The target was large ribosomal subunit protein bL21 from Candidatus Dojkabacteria.

Target sequence: MKKSDKFAVIKINNAQFKVEEGSVVETNRLAGNEGDKMDITEVLLLSDSGKVSVGTPYVEKATVKAEIVEHIRGEKIRMMTYKAKARSRRRVGHRQELTKVKITKIS

Starting minibinder sequence: GLEEELFDLLIEGVLVIREAVEAGKVPMSAKELNELMEEPSPEELAKGITKAFKKAMETMRKYGIPEADEYEKRFKTLMKELEKELKEKNQ

Computed backbone of the complex, before any changes:
């Protein structure tokens, strides 16, 4: 096992992330400001020193603390250039809005 | 290491089963689901992973979970690599 020995699988915006303390994940835009702290209670699985608890639907008394690092916009051009030989895509100004979230504590 | 990859693969399989239970497609209790991850000790981790994998595969096949074939293929590949690595160290 890794030296940290602790990880969780959490759900944010209906996406699942395997995280350890210090992990940074990108998810669909969350409300709040940079530096805001949040508790994630939708913990699907918790592993501590190889002992695993599986949520049904969530692991009881498990909490993952996180902090909003920044809000970013995703790259739109990649979808349009996937078929570069065909043509430039018609201009549709749609970009993914994302939030970087840092996992500060898993308990 | 290969042991960590095997453990992570086991976790992926258990999460597939958990989602199917949540969706009502697999009639397993919370106790039964957590028993898939029952490990006796860190010293027996490799053996526990193998037992847990067999139970997870049996569950997936019993209830027709479509990920079963890919999951088994990935596990067998990792197990072959681990067995080869262990034999080389014991020589």
């Amino acid at each position: 096992m890794k030296k940290s020995d602790k990880f969780a699988v959490i759900k944010i915006n209906n996406a699942q992330f395997k995280v350890e303390e210090g992990s940074v994940v990108e998810t669909n835009r969350l409300a709040g400001n940079e530096g805001d702290k949040m508790d994630i209670t939708e913990v699907l699985l918790l592993s501590d020193s190889g002992k695993v608890s599986v949520g049904t639907p969530y692991v009881e008394k498990a909490t993952v603390k996180a902090e909003i690092v920044e809000h970013i916009r995703g790259e739109k051009i990649r979808m349009m250039t996937y078929k570069a030989k065909a043509r430039s895509r018609r201009r549709v100004g749609h970009r993914q809005e994302l939030t970087k979230v840092k996992i500060t504590k898993i308990s | 290491g290969l042991e960590e990859e095997l453990f992570d693969l086991l976790i992926e399989g258990v999460l597939v089963i958990r989602e199917a239970v949540e969706a009502g497609k697999v009639p397993m209790s919370a106790k039964e689901l957590n028993e898939l991850m029952e490990e006796p000790s860190p010293e027996e981790l490799a053996k526990g992973i193998t037992k847990a994998f067999k139970k997870a595969m049996e569950t997936m096949r019993k209830y027709g979970i479509p990920e079963a074939d890919e999951y088994e293929k990935r596990f067998k590949t990792l197990m072959k690599e681990l067995e080869k690595e262990l034999k080389e160290k014991n020589q």

All structures and outcomes reported here were predicted computationally, and none was measured in an experiment.

## Mutant 1

Changing binder isoleucine 11 to tyrosine, leucine 15 to histidine and alanine 30 to histidine was predicted to render the binder less potent than the starting design, the first incumbent. Ile11 had packed against target Phe7, Leu45 and Val52, Leu15 against target Val9, Leu44 and Leu45, and Ala30 against target Thr56. The mutant could not be placed reliably on the target. Polar rings may have suited this largely hydrophobic surface poorly, although their individual effects were not separated.

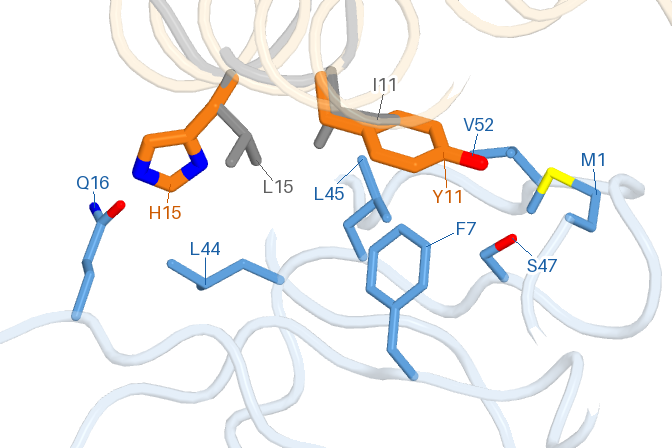
Isoleucine 11 to tyrosine and leucine 15 to histidine, overlaid on the earlier pose, with old side chains in gray, new ones in orange and target residues, including Phe7, Leu44, Leu45 and Val52, in blue. In every panel, a dashed line is a polar contact in that particular model; a bond that most other predictions lack is treated as absent in the text.

## Mutant 2

With glutamate 4 to alanine, glutamate 22 to tryptophan and leucine 33 to phenylalanine, the binder appeared in the prediction to bind less tightly than the incumbent. Glu4 had only grazed target Met1 and Lys2, whereas Glu22 had rested on target Pro57 and Leu33 on target Val54. No dependable binding mode emerged. The larger aromatic side chains might have crowded these packing sites.

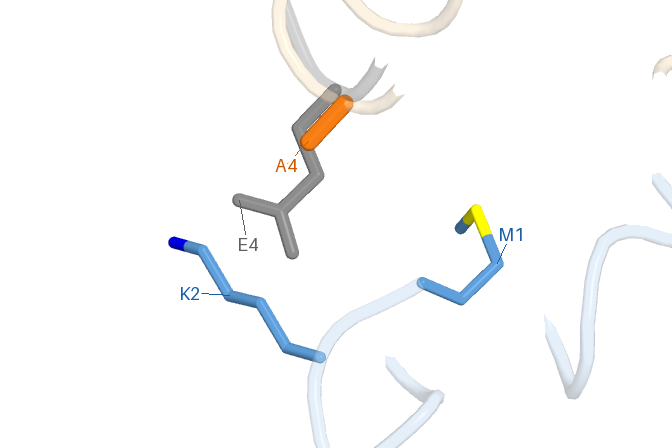
Glutamate 4 to alanine, overlaid on the earlier pose, with target Met1 and Lys2.

## Mutant 3

For the proline 40 to valine mutant, predicted affinity rose sharply relative to the incumbent. Pro40, in a binder loop, had made no persistent target contact, and Val40 merely brushed target Gly50, which hardly explained the gain. Elsewhere, binder Arg18 in helix 1 acquired a hydrogen bond to the backbone of target Gly55. Removing proline's backbone constraint may have let the helices settle more favorably. This mutant became the incumbent, and Val40 was carried forward.

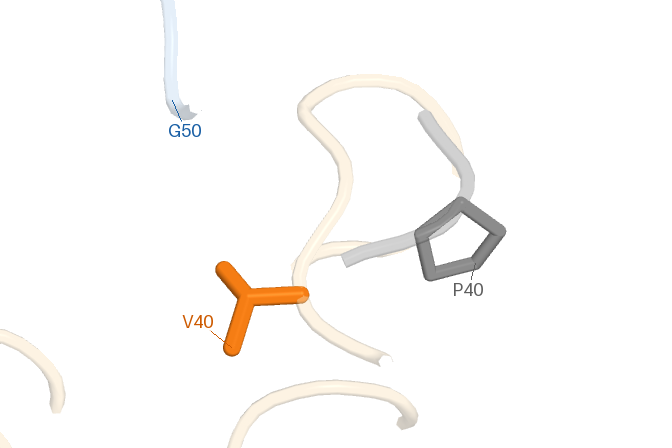
Proline 40 to valine near target Gly50, with the old binder overlaid on the new pose.

## Mutant 4

Together, phenylalanine 7 to tyrosine, valine 14 to alanine and leucine 15 to threonine were predicted to make the binder far less potent than the incumbent. Along helix 1, binder Phe7 had contacted target Phe7 and Val52, Val14 had met target Val54, and Leu15 had covered target Val9 and Leu45. The mutant's placement was uncertain. Each substitution either added polarity or removed nonpolar bulk, which plausibly eroded packing on the target's strands.

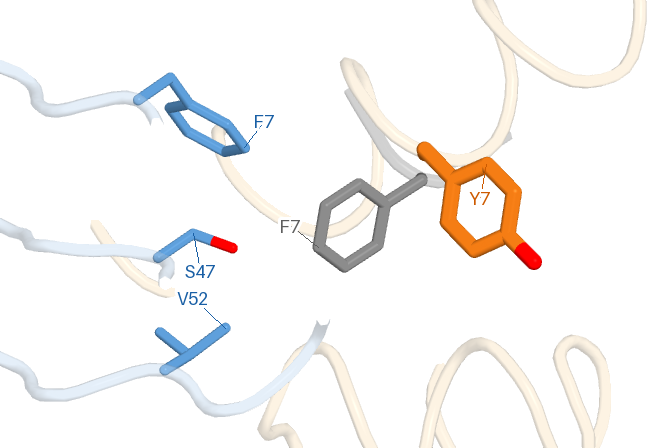
Phenylalanine 7 to tyrosine, overlaid on the earlier pose, with target Phe7, Ser47 and Val52.

## Mutant 5

With asparagine 34 to aspartate, the modelled binder appeared to bind much less tightly than the incumbent. Asn34, in helix 2, had packed against target Val54 and hydrogen-bonded to its backbone, whereas the mutant had no well-defined pose. Aspartate has nearly the same shape but is charged and lacks the amide's hydrogen bond donor. The result suggested that this stretch of target strand needed a neutral partner able to donate a hydrogen bond.

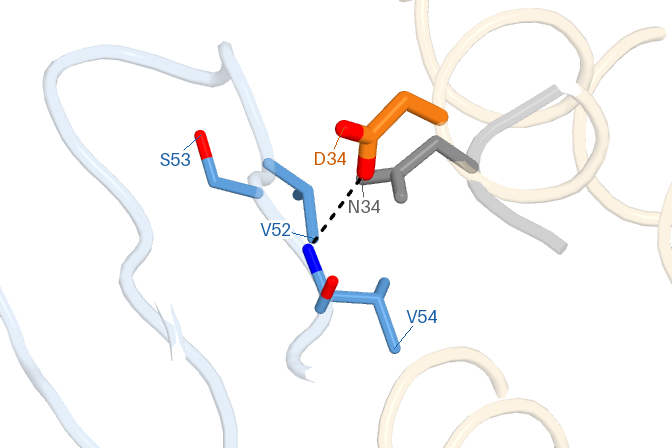
Asparagine 34 to aspartate, with target Val52, Ser53 and Val54.

## Mutant 6

For the mutant combining alanine 30 to aspartate, valine 40 to serine and methionine 60 to leucine, computed affinity fell far below the incumbent's. Ala30 had lain against target Thr56, Val40 had skimmed target Gly50, and Met60 in helix 3 had lacked a consistent target contact. The new contacts could not be assigned reliably. A charge beside target Thr56, an altered loop or changed packing within the binder could each have contributed.

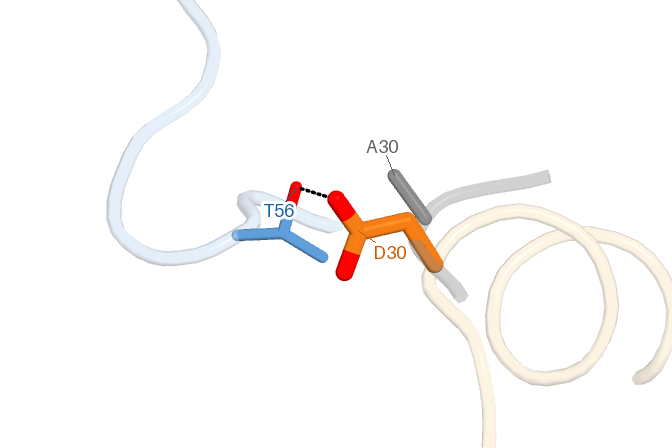
Alanine 30 to aspartate, with target Thr56.

## Mutant 7

Changing aspartate 8 to glutamate, isoleucine 11 to tyrosine and glutamate 22 to leucine was predicted to leave the binder much less potent than the incumbent. Asp8 had formed a salt bridge with target Lys18, Ile11 had sat among target Phe7, Leu45 and Val52, and Glu22 had touched target Pro57. No trustworthy complex was obtained. Glutamate preserved the charge at position 8 but lengthened its reach, and tyrosine may have been too bulky at position 11, though neither was tested alone.

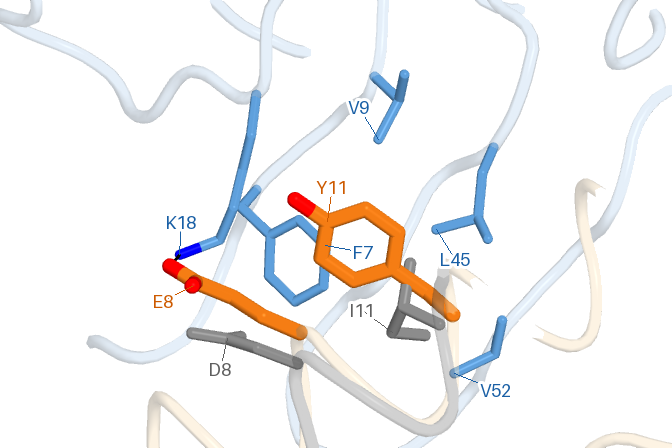
Isoleucine 11 to tyrosine and aspartate 8 to glutamate, with target Phe7, Val9, Lys18, Leu45 and Val52.

## Mutant 8

With asparagine 34 to methionine, the binder was predicted to bind far less tightly than the incumbent. Asn34 had supplied both packing and a backbone hydrogen bond at target Val54, and without it the binder's position was unresolved. Methionine offers nonpolar surface but no side-chain donor. Taken with the aspartate mutant, this implied that the amide's hydrogen bonding mattered more than shape or neutrality alone.

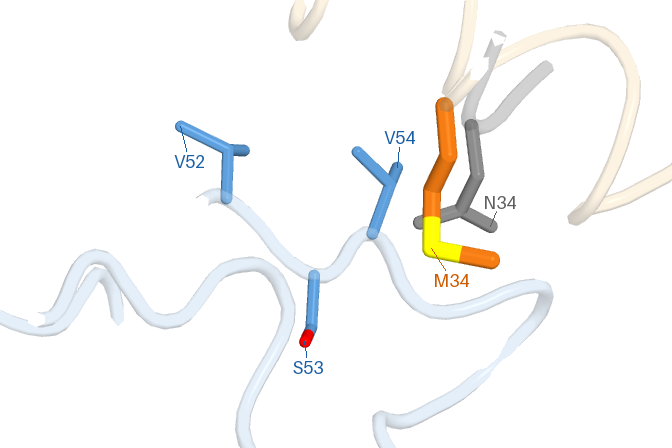
Asparagine 34 to methionine, with target Val52, Ser53 and Val54.

## Mutant 9

For the mutant carrying isoleucine 11 to tyrosine, glutamate 19 to aspartate and alanine 30 to histidine, predicted affinity dropped steeply relative to the incumbent. Ile11 had occupied the patch formed by target Phe7, Leu45 and Val52, Glu19 had scarcely reached target Gln16, and Ala30 had abutted target Thr56. As with the earlier Tyr11 mutants, no reliable pose was found. Crowding at position 11 or 30 was a plausible but unproven cause.

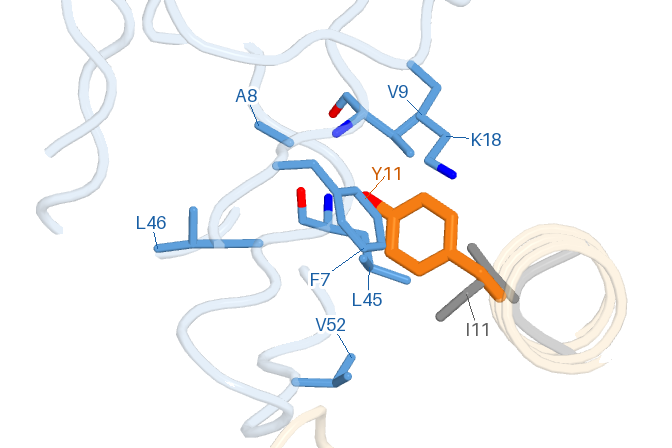
Isoleucine 11 to tyrosine, overlaid on the earlier pose, with target residues including Phe7, Val9, Leu45 and Val52.

## Mutant 10

On its own, phenylalanine 7 to tyrosine was predicted to render the binder less potent than the incumbent. Binder Phe7 had packed against target Phe7 and Val52. Tyr7 kept the aromatic contact but lost target Val52, as did binder Ile11 one helical turn away. Accommodating the hydroxyl may have shifted this part of helix 1 away from the valine, with nothing to compensate for the lost packing.

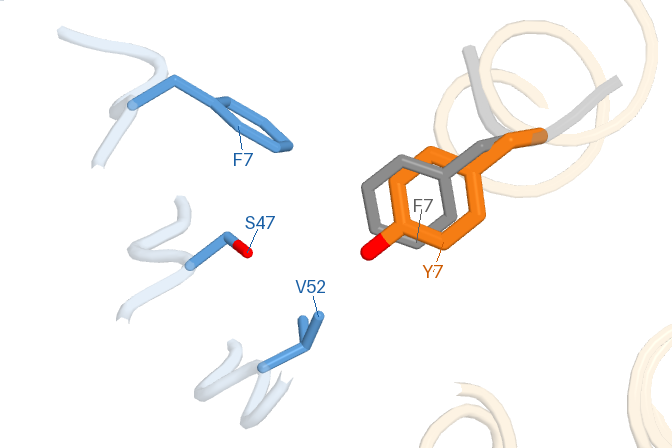
Phenylalanine 7 to tyrosine, with target Phe7, Ser47 and Val52.

## Mutant 11

With phenylalanine 7 to glutamate, leucine 15 to isoleucine and alanine 30 to methionine, the modelled binder appeared to hold the target much less tightly than the incumbent did. Binder Phe7 had engaged target Phe7 and Val52, Leu15 target Val9 and Leu45, and Ala30 target Thr56. The mutant had no clear binding mode. Exchanging an aromatic ring for a carboxylate at a hydrophobic site was probably costly, but altered branching at position 15 and added length at position 30 could also have mattered.

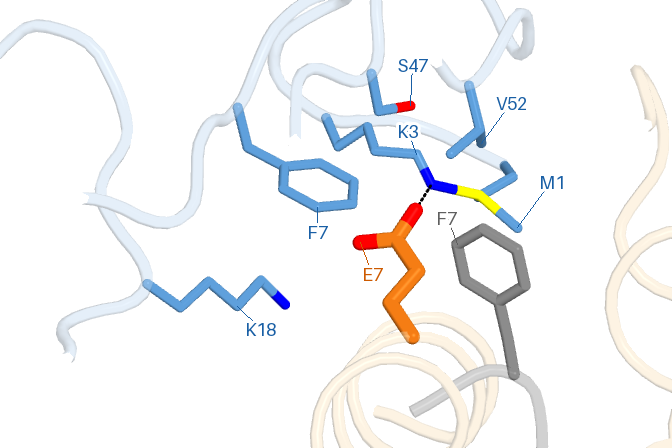
Phenylalanine 7 to glutamate, with target residues including Lys3, Phe7, Lys18 and Val52.

## Mutant 12

For the glutamate 19 to aspartate mutant, computed affinity stayed about level with the incumbent's. Glu19 had made only glancing contact with target Gln16, whereas Asp19 hydrogen-bonded to it, and binder Arg18 gained packing against target Pro57. A peripheral hydrogen bond competes with water, which may explain the lack of a clear benefit. The substitution was not carried forward.

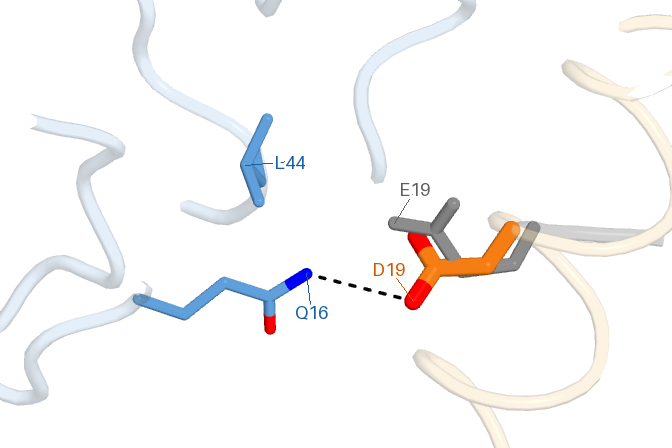
Glutamate 19 to aspartate, with target Gln16 and Leu44.

## Mutant 13

Glutamate 19 to arginine was predicted to make the binder far less potent than the incumbent. Both side chains only grazed target Gln16, but in the mutant, binder Arg18 lost its hydrogen bond to the backbone of target Gly55. Because aspartate had been tolerated, charge reversal was a likely cause, with the new positive charge perhaps displacing the adjacent arginine.

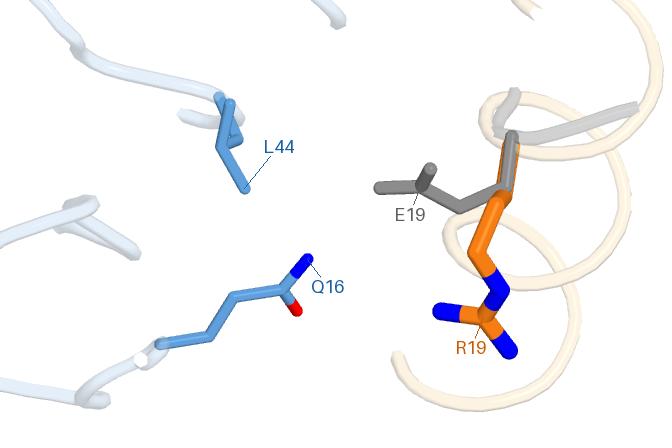
Glutamate 19 to arginine, with target Gln16 and Leu44.

## Mutant 14

With arginine 18 to glutamine, asparagine 34 to isoleucine and methionine 37 to valine, the binder was predicted to bind much less tightly than the incumbent. Arg18 had lain against target Leu44, Val54 and Gly55 while hydrogen-bonding to the backbone of target Gly55 and Pro57. Asn34 had bonded to the backbone of target Val54, and Met37 had covered target Val52. The mutant could not be positioned with confidence. Glutamine's shorter reach, isoleucine's lack of a donor and valine's smaller surface may all have contributed.

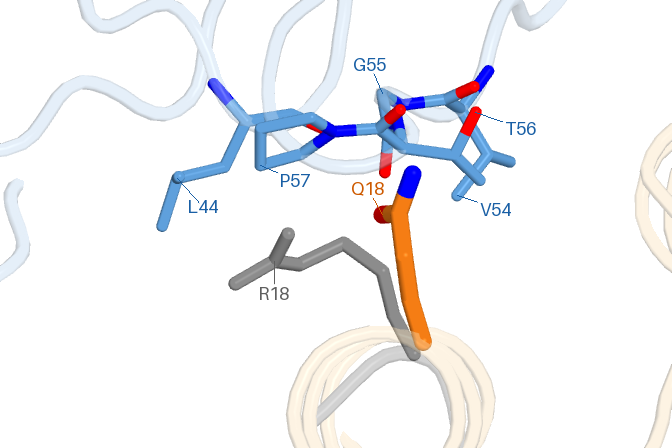
Arginine 18 to glutamine, overlaid on the earlier pose, with target Leu44, Val54, Gly55, Thr56 and Pro57.

## Mutant 15

For the alanine 30 to glutamine mutant, predicted affinity fell sharply relative to the incumbent. The methyl group of Ala30, in helix 2, had packed against target Thr56, and the mutant yielded no dependable pose. This single substitution suggested that there was little room beside the target loop, consistent with the combined mutants that placed histidine, aspartate or methionine there.

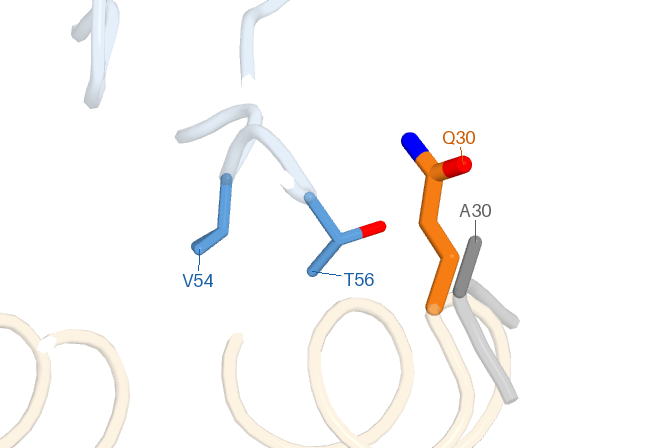
Alanine 30 to glutamine, with target Val54 and Thr56.

## Mutant 16

Together, phenylalanine 7 to tyrosine, methionine 37 to phenylalanine and proline 42 to aspartate were predicted to render the binder far more potent than the incumbent. Tyr7 retained contact with target Phe7 and exchanged target Val52 for Met1. Phe37 kept the methionine's contact with target Val52 and also reached target Leu45. In the binder loop, Pro42 had brushed target Ser49, whereas Asp42 brushed target Met1. Binder Asn34 gained packing against target Ser53, while Ile11 lost target Leu45 and Val52, and Ala30 lost target Thr56.

Because Tyr7 alone had lowered predicted affinity, the gain presumably depended on Phe37, Asp42 or the combination. The Phe37 ring may have taken over the hydrophobic surface vacated by Ile11, but no mutant isolated its effect. All three substitutions were retained.

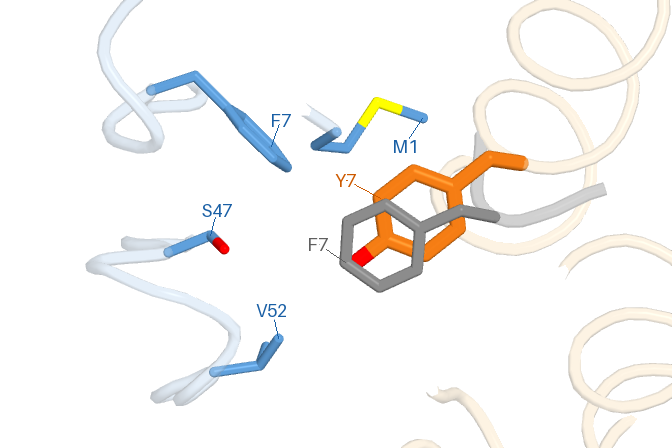
Phenylalanine 7 to tyrosine, with target Met1, Phe7, Ser47 and Val52.

## Final design

Mutant 16 was the best design overall, with a confidently modelled interface and predicted binding far stronger than at the start. It carried phenylalanine 7 to tyrosine, methionine 37 to phenylalanine, proline 40 to valine and proline 42 to aspartate.

Final sequence: GLEEELYDLLIEGVLVIREAVEAGKVPMSAKELNELFEEVSDEELAKGITKAFKKAMETMRKYGIPEADEYEKRFKTLMKELEKELKEKNQ

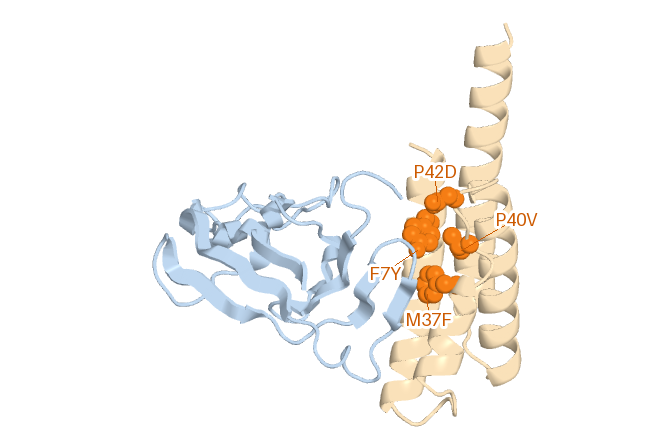
The final complex, with the target in pale blue, the binder in pale orange and side chains that differ from the start as orange spheres.

The predictions favored a hydrophobic binder face laid across the target's strands. It comprised an aromatic residue at position 7 and isoleucine at 11 against target Phe7, leucine at 15 against target Val9, Leu44 and Leu45, leucine at 33 against target Val54, and a large nonpolar residue at 37 against target Leu45 and Val52. Tyrosine at 7 was favored only alongside Phe37 and Asp42.

The favored designs also kept their polar anchors. Binder Arg18 bonded to the backbone of target Gly55 and Pro57, Asn34 bonded to the backbone of target Val54, and Asp8 paired with target Lys18. At the margins, they had alanine at binder position 30, an acidic residue at 19 and valine in place of proline at 40.

Single substitutions argued most clearly against removing the amide at binder position 34, enlarging residue 30 or placing a positive charge at 19. Less directly, the predictions for combined mutants disfavored tyrosine at 11, polar residues at 15, a charge at 7 and a shorter side chain at 18.